Researcher: How does an antibody grip a largely helical surface where hydrophobic side chains lie among polar and charged ones? The target is the HTH HARE-type domain of the probable DNA-directed RNA polymerase subunit delta from Bacillus cereus.

Target: CSMIEVVHSVLGDKKQATTFNELVQEIAQVLGLSQEQVNAKIAQFYTDLNIDGRFINLGENRWGLRSW

Starting Fv: VH: QVQLVQSGAEVKKPGASVKVSCKASGYTFTDYNIEWVRQAPRQGLEWMGEIMTLFDFYRLNQKFKDRVTMTRDTSTSTVYMELSSLRSEDTAVYYCARRDYKRGFDYWGQGTLVTVSS VL: DIVMTQTPLSLSVTPGQPASISCRSSQSLLYGDRYTLLYWYLHKPGQPPQLLIYEASNRLSGVPDRFSGSGSGTDFTLKISRVEAEDVGVYYCMQSLSTPYTFGGGTKVEIK

This is the structural model for those sequences.
Amino acid sequence: CSMIEVVHSVLGDKKQATTFNELVQEIAQVLGLSQEQVNAKIAQFYTDLNIDGRFINLGENRWGLRSW
Amino acid sequence: QVQLVQSGAEVKKPGASVKVSCKASGYTFTDYNIEWVRQAPRQGLEWMGEIMTLFDFYRLNQKFKDRVTMTRDTSTSTVYMELSSLRSEDTAVYYCARRDYKRGFDYWGQGTLVTVSS
Amino acid sequence: DIVMTQTPLSLSVTPGQPASISCRSSQSLLYGDRYTLLYWYLHKPGQPPQLLIYEASNRLSGVPDRFSGSGSGTDFTLKISRVEAEDVGVYYCMQSLSTPYTFGGGTKVEIK
């Protein structure tokens, strides 16, 4: 299951700007990731989040959907 | 105006370390990674690694894994790259650059010449 | 590591004439099904590199329209429709699809 696709669902449900750290925590819960797995994936996940045009950094590392 | 200002040129002996600074201004420091790229004489550009300024995490070209560390100081909007166990082939101009995730490395520092000679 | 191969190694161009630079990657640079993570830089003597083209074909604001990028997958081209004296320098392609990020070997453009 794609980490980036989980973010879309999470933001859709929350309907408000969410910090990167909160997103990582929710993804870890949804995907059942250990802290070690999160640490191994976090740099690429941050890169993916920034590349994907569906997501927008709203300032101070708070993330939302561009569609909002 | 986005600006990256690097520390000055350095001359080092083999086996020493060098620490190059890169001070950012004109934008929100923690919104963008800083990339490090070097160019040895008569050679092309070589990516060394990047630091994520939001949480002080970095990743490297594997070639440099054991010799490079990167840090940042959010209070001064400055990143640092330290290269240890210097060799003559590390003589190069070292650049920092801001990573825009859509546009790539959009703003570059002026470069820092590091000369390693015995 | 993704290998980036540029041709030619150098060009000597009469002012006002076109120039074309090729960049080939060892694997597709398509991220997902939407973004081609290929970039073009110009490195002029005495200056840091400067970004010209992002995502294969988009000109950065302020870059003259005589520069154009094209291509997809593994084959990319930078064209300069009418070379001017200020265009002299070494051109590099770069990929940011996977680490280590890698540059092509460079293409030196000179005025004849």
């Amino acid at each position: 299951c794609s980490m980036i696709e989980v973010v879309h669902s999470v933001l859709g449900d929350k309907k408000q700007a969410t910090t990167f750290n909160e997103l990582v925590q929710e993804i870890a819960q949804v995907l059942g990731l250990s802290q070690e797995q999160v640490n191994a994936k976090i740099a690429q996940f941050y890169t993916d989040l920034n590349i994907d045009g569906r997501f927008i950094n709203l300032g101070e590392n708070r993330w939302g959907l561009r569609s909002w | 105006q986005v600006q990256l200002v690097q520390s000055g040129a350095e001359v080092k002996k083999p086996g020493a370390s060098v620490k190059v600074s890169c001070k950012a201004s004109g934008y929100t420091f923690t919104d963008y990674n800083i990339e490090w790229v070097r160019q040895a004489p008569r050679q092309g550009l070589e990516w060394m690694g990047e630091i994520m300024t939001l949480f002080d995490f970095y990743r490297l070209n594997q070639k440099f894994k054991d010799r490079v560390t990167m840090t940042r100081d959010t209070s001064t909007s400055t990143v640092y790259m330290e290269l240890s166990s210097l060799r003559s082939e590390d003589t190069a101009v070292y650049y920092c650059a801001r990573r825009d995730y859509k546009r790539g490395f959009d703003y570059w520092g002026q470069g820092t010449l590091v000369t390693v000679s015995s | 590591d993704i290998v980036m191969t540029q041709t030619p190694l150098s060009l000597s161009v009469t002012p006002g004439q076109p120039a074309s630079i090729s960049c080939r990657s060892s694997q597709s640079l398509l991220y997902g099904d939407r973004y081609t993570l290929l970039y073009w830089y110009l490195h002029k003597p005495g200056q840091p590199p400067q970004l010209l083209i992002y995502e294969a074909s988009n000109r950065l604001s302020g870059v003259p329209d005589r520069f154009s990028g094209s291509g997809s997958g593994t084959d990319f081209t930078l064209k300069i429709s009418r070379v001017e004296a200020e265009d002299v320098g070494v051109y590099y392609c770069m990929q940011s699809l996977s680490t280590p990020y890698t540059f092509g070997g460079g293409t030196k453009v000179e005025i004849k």

Modeller: It must cover greasy patches without stranding polar groups. Every structure and binding outcome here is computed rather than measured. Numbering is sequential along each chain; binder residues carry VH or VL, and the rest are the target's. Each step modifies the template, the best design so far.

Researcher: Take VH phenylalanine 55 to valine with VH arginine 59 to asparagine, both in CDR-H2. The ring touches Phe20; the arginine meets Ala43 and hydrogen-bonds to Gln44 and Thr47. True or false: this costs binding.

Modeller: True, predicted binding falls sharply, and the template stays. No reliable pose emerges. Both shorter side chains may miss their partners, but their effects cannot be separated.

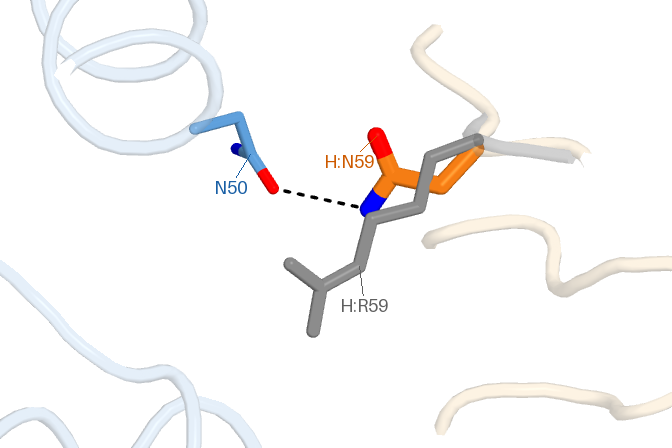
VH arginine 59 to asparagine near Asn50, with the old binder overlaid on the new pose, the old side chain gray, the new orange and target residues blue. The close-ups each come from a single predicted structure, whose polar contacts are dashed; the text goes by what most predictions agree on, which may be fewer bonds.

Researcher: Is VL aspartate 33 to asparagine, at a CDR-L1 position lacking consistent contact, an improvement or a regression?

Modeller: Neither; it is predicted to perform on par and is not kept. The asparagine also finds no lasting partner, which may explain the indifference despite small contact shifts elsewhere.

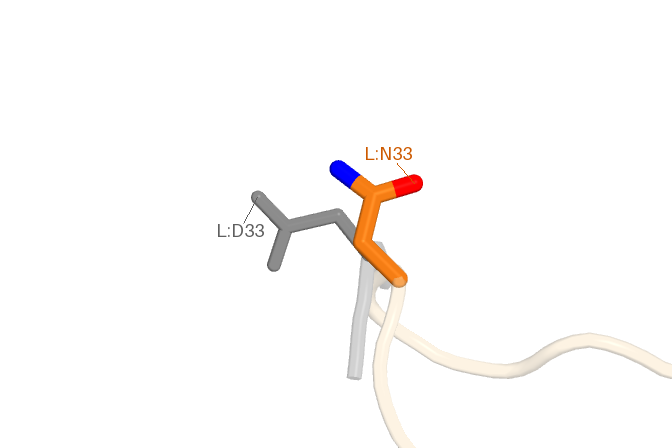
VL aspartate 33 to asparagine, with no target residue close enough to draw.

Researcher: Consider VH aspartate 31 to phenylalanine with VL tyrosine 31 to asparagine. The CDR-H1 aspartate grazes Tyr46 and Asn57; the CDR-L1 tyrosine lies against Asp48 and Ile51, hydrogen-bonding to Asp48. Which way, if any, does binding move?

Modeller: Far downward in the prediction, so both are dropped. The pose is uncertain. Losing the tyrosine's ring and hydroxyl is a plausible cause, though the bulky phenylalanine could contribute.

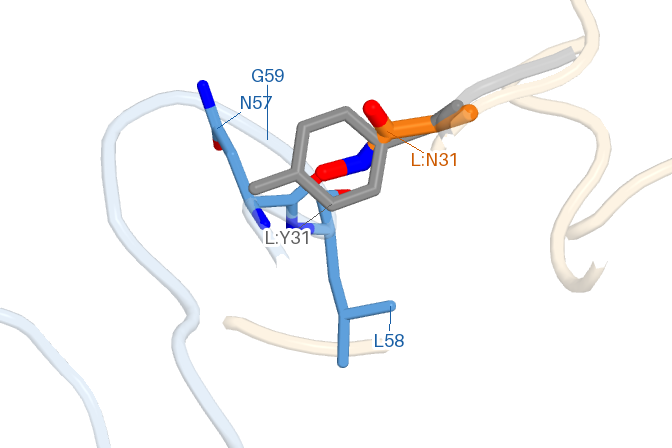
VL tyrosine 31 to asparagine, overlaid on the new pose near Asn57, Leu58 and Gly59.

Researcher: Would VH leucine 54 to valine be a gain or a loss? This CDR-H2 leucine rests against Tyr46 and Asn61.

Modeller: Neither one, as modelled; the template stands. Valine touches Phe20 instead, while CDR-H1 picks up contacts with Tyr46 and Glu60, perhaps compensating for the shorter side chain.

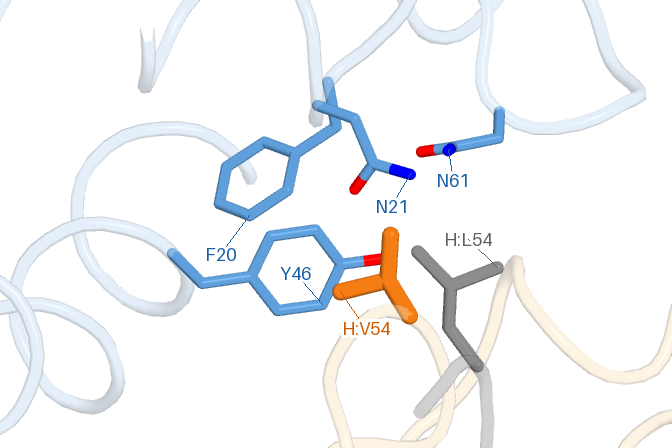
VH leucine 54 to valine, with Phe20, Asn21, Tyr46 and Asn61.

Researcher: Now VH arginine 59 to glutamine with VH tyrosine 101 to lysine. The arginine bonds to Gln44 and Thr47; the CDR-H3 tyrosine covers Thr47, Asn50 and Ile51. True or false: binding suffers.

Modeller: True, a large loss is predicted, and neither is kept. With no dependable pose, I can only infer that glutamine lacks arginine's reach, or that charged lysine poorly replaces a ring.

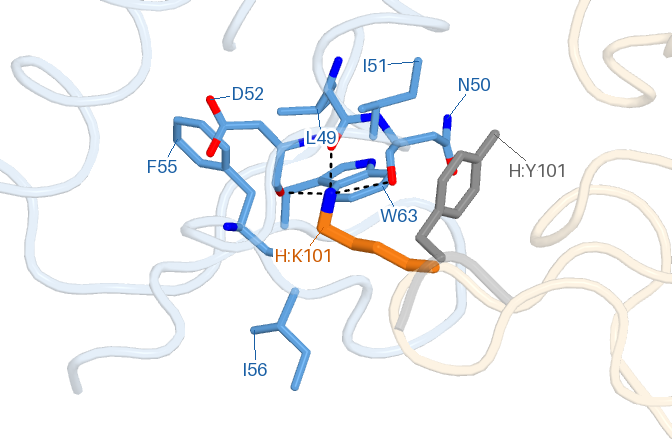
VH tyrosine 101 to lysine, overlaid on the new pose near Asn50, Ile51 and Asp52.

Researcher: VH methionine 52 to leucine changes a CDR-H2 contact with Ala43 and Tyr46. Improvement or regression?

Modeller: Neither; computed binding is comparable, and methionine stays. Leucine keeps both partners, probably because it is similarly hydrophobic. Elsewhere, VH Arg59 loses its bond to Thr47, while VL Arg34 gains a salt bridge to Asp52 but approaches the like-charged Arg54.

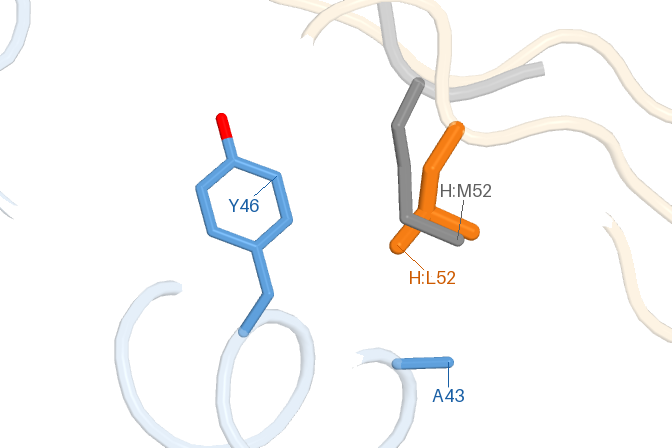
VH methionine 52 to leucine beside Ala43 and Tyr46.

Researcher: Pair VH phenylalanine 57 to isoleucine with VH tyrosine 101 to histidine. The CDR-H2 phenylalanine brushes Asn39; the tyrosine covers Thr47, Asn50 and Ile51. In what direction does binding go?

Modeller: It stays put in the prediction, as does the template. Isoleucine skims Ile42, histidine retains only Asn50, and VL Tyr31 trades its Asp48 bond for contact with Asp52. A flat ring at VH 101 may preserve enough of the fit.

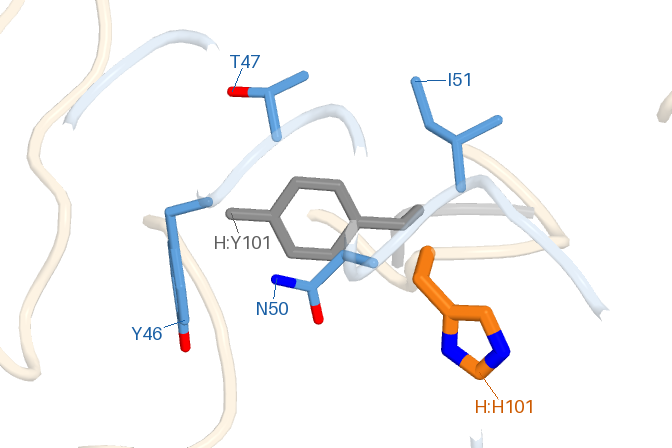
VH tyrosine 101 to histidine, with Tyr46, Thr47, Asn50 and Ile51.

Researcher: What about VH aspartate 31 to threonine with VH arginine 59 to tyrosine? The aspartate grazes Tyr46 and Asn57; the arginine bonds to Gln44 and Thr47. Gain or loss?

Modeller: A large predicted loss, so both are discarded. No trustworthy pose results. Every step replacing VH Arg59 fares badly, suggesting its long hydrogen-bond donor matters, although it never changes alone.

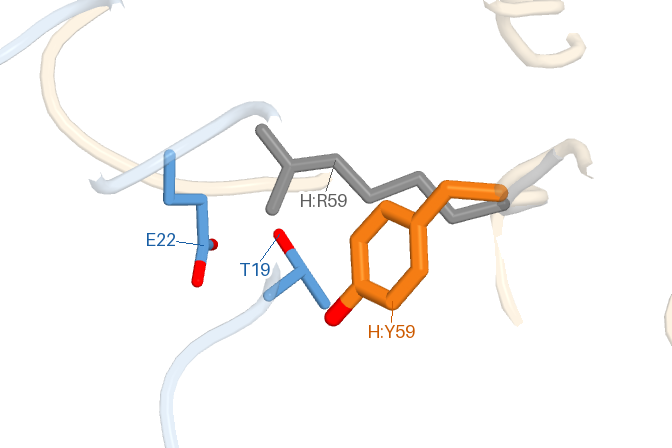
VH arginine 59 to tyrosine, overlaid on the new pose near Thr19 and Glu22.

Researcher: Combine VH leucine 54 to valine with VH tyrosine 101 to phenylalanine. The leucine meets Tyr46 and Asn61; the tyrosine meets Thr47, Asn50 and Ile51. True or false: this costs binding.

Modeller: False; it gains predicted binding and becomes the template. Valine touches Tyr46, and phenylalanine lies across Tyr46, Thr47 and Asn50. Since valine alone is neutral, shedding the hydroxyl probably helps, perhaps by easing burial of the ring, though the substitutions may cooperate.

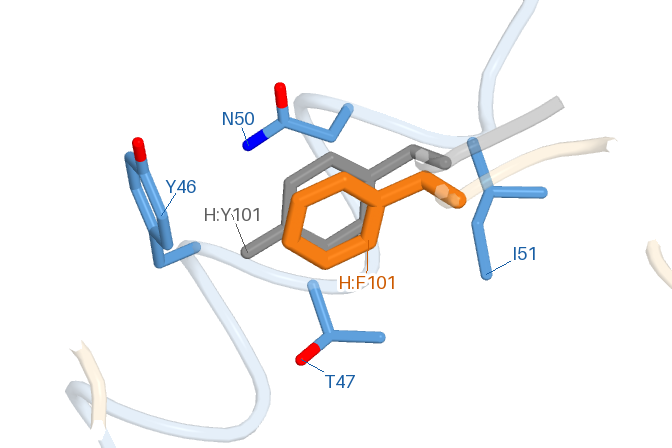
VH tyrosine 101 to phenylalanine, with Tyr46, Thr47, Asn50 and Ile51.

Researcher: Next, VH phenylalanine 55 to valine with VH phenylalanine 101 to threonine. The first ring contacts Phe20, the second Tyr46, Thr47 and Asn50. Improvement or regression?

Modeller: A severe predicted regression, leaving the template unchanged. The pose is unresolved. Small branched side chains probably cover too little surface, but either substitution could be responsible.

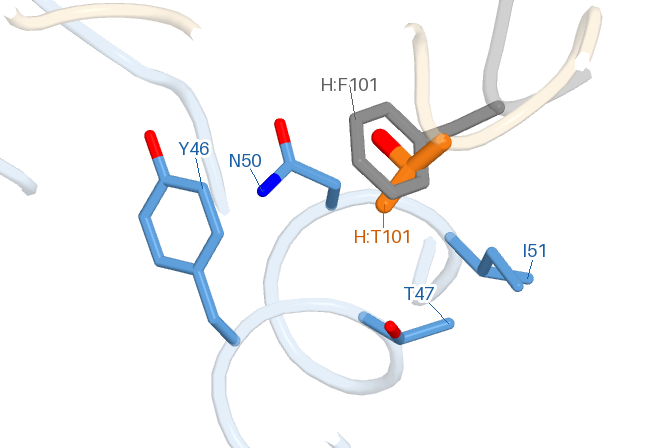
VH phenylalanine 101 to threonine, with Tyr46, Thr47, Asn50 and Ile51.

Researcher: Take VH phenylalanine 55 to leucine, VL aspartate 33 to asparagine and VL arginine 34 to glycine. The ring meets Phe20, the aspartate has no regular partner, and the CDR-L1 arginine brushes Gly53. Which way does binding move?

Modeller: Upward, as computed, and all three enter the template. Leucine reaches Phe20, Asn21 and Ile42, while neither VL residue holds a contact. Flexible leucine may fit this patch better, or removing arginine may relieve repulsion from target arginines.

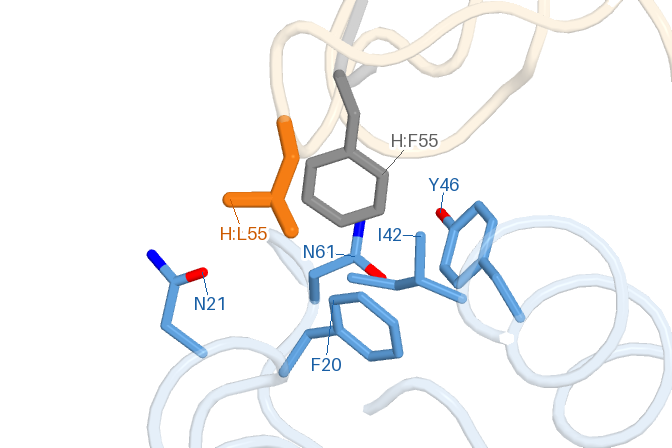
VH phenylalanine 55 to leucine, with Phe20, Asn21 and Ile42.

Researcher: Consider VH threonine 28 to lysine, VH leucine 55 to isoleucine and VH phenylalanine 101 to tyrosine. The CDR-H1 threonine lacks stable contact; the leucine meets Phe20, Asn21 and Ile42, and the ring Tyr46, Thr47 and Asn50. Gain or loss?

Modeller: Neither is predicted, so the template holds. Lysine grazes Glu60, isoleucine keeps Phe20 and Ile42, and tyrosine adds Ile51. Similar packing probably explains the tie, and any hydroxyl penalty seems small or offset here.

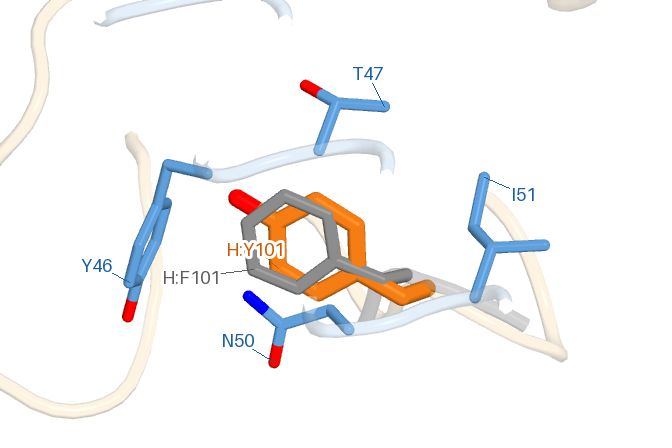
VH phenylalanine 101 to tyrosine, with Tyr46, Thr47, Asn50 and Ile51.

Researcher: VL glycine 32 to tyrosine alters a CDR-L1 position without persistent contact. True or false: binding is lost.

Modeller: False; modelled binding improves, and tyrosine joins the template. It settles against Ile4 and Asp52 and hydrogen-bonds to Asp52. VL Asn33 also bonds to the Asp52 backbone, and VH Phe101 reaches Ile51. This lone substitution probably helps by offering both a ring and a polar group to a mixed surface.

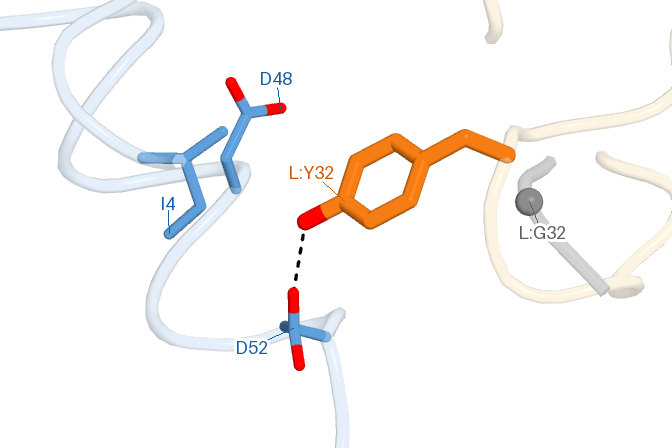
VL glycine 32 to tyrosine, with Ile4, Asp48 and Asp52.

Researcher: Now VH methionine 52 to isoleucine, VH aspartate 56 to glycine and VL threonine 99 to tyrosine. The methionine here spans Phe20, Ile42, Ala43 and Tyr46; the others, in CDR-H2 and CDR-L3, lack firm contacts. Improvement or regression?

Modeller: A large predicted regression; none is kept. Isoleucine retains only Ala43 and Tyr46, glycine stays unengaged, and tyrosine skims Gln44 and Thr47. VH Leu55 loses Phe20, and VH Lys102 approaches Arg66. Branching near the backbone may disturb the hydrophobic cluster, though a looser loop or the added ring could also matter.

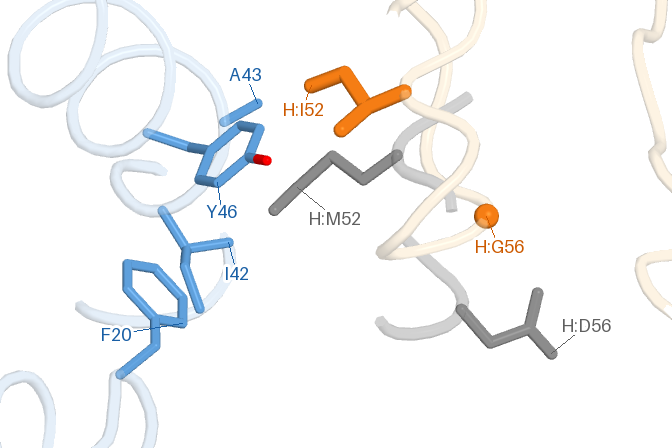
VH methionine 52 to isoleucine and VH aspartate 56 to glycine, with Phe20, Ile42, Ala43 and Tyr46.

Researcher: Which design is best overall?

Modeller: The template carrying VH Val54, Leu55 and Phe101 with VL Tyr32, Asn33 and Gly34. Its predicted binding is far better than the starting design's, and its interface is confidently modelled.

Its sequence: VH: QVQLVQSGAEVKKPGASVKVSCKASGYTFTDYNIEWVRQAPRQGLEWMGEIMTVLDFYRLNQKFKDRVTMTRDTSTSTVYMELSSLRSEDTAVYYCARRDFKRGFDYWGQGTLVTVSS VL: DIVMTQTPLSLSVTPGQPASISCRSSQSLLYYNGYTLLYWYLHKPGQPPQLLIYEASNRLSGVPDRFSGSGSGTDFTLKISRVEAEDVGVYYCMQSLSTPYTFGGGTKVEIK

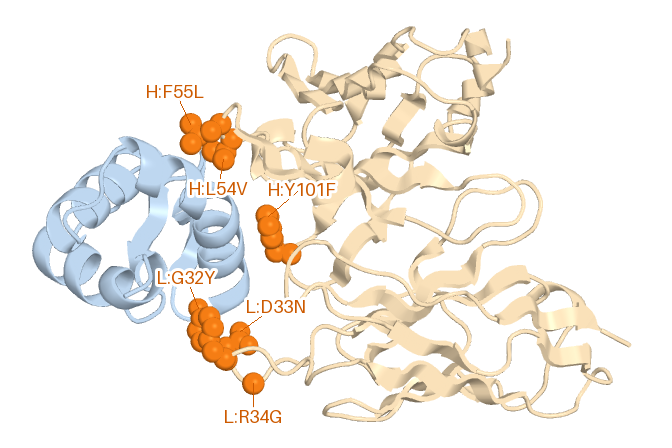
The whole complex, with the target pale blue, the binder pale orange and substituted side chains as orange spheres.

Researcher: What does this target want from a binder?

Modeller: The predictions favor hydrophobic side chains at VH 52, 54, 55 and 57 around Phe20, Ile42, Ala43 and Tyr46, with leucine or isoleucine at VH 55. They favor arginine at VH 59 for bonding to Gln44 and Thr47, and a ring at VH 101 over Asn50 and its neighbors. Tyrosines at VL 31 and 32 combine packing with hydrogen bonds to Asp48 and Asp52.

They argue against replacing VH Arg59 or VL Tyr31, shrinking VH 55 to valine, removing the VH 101 ring, or putting isoleucine at VH 52, although each warning rests on combined substitutions.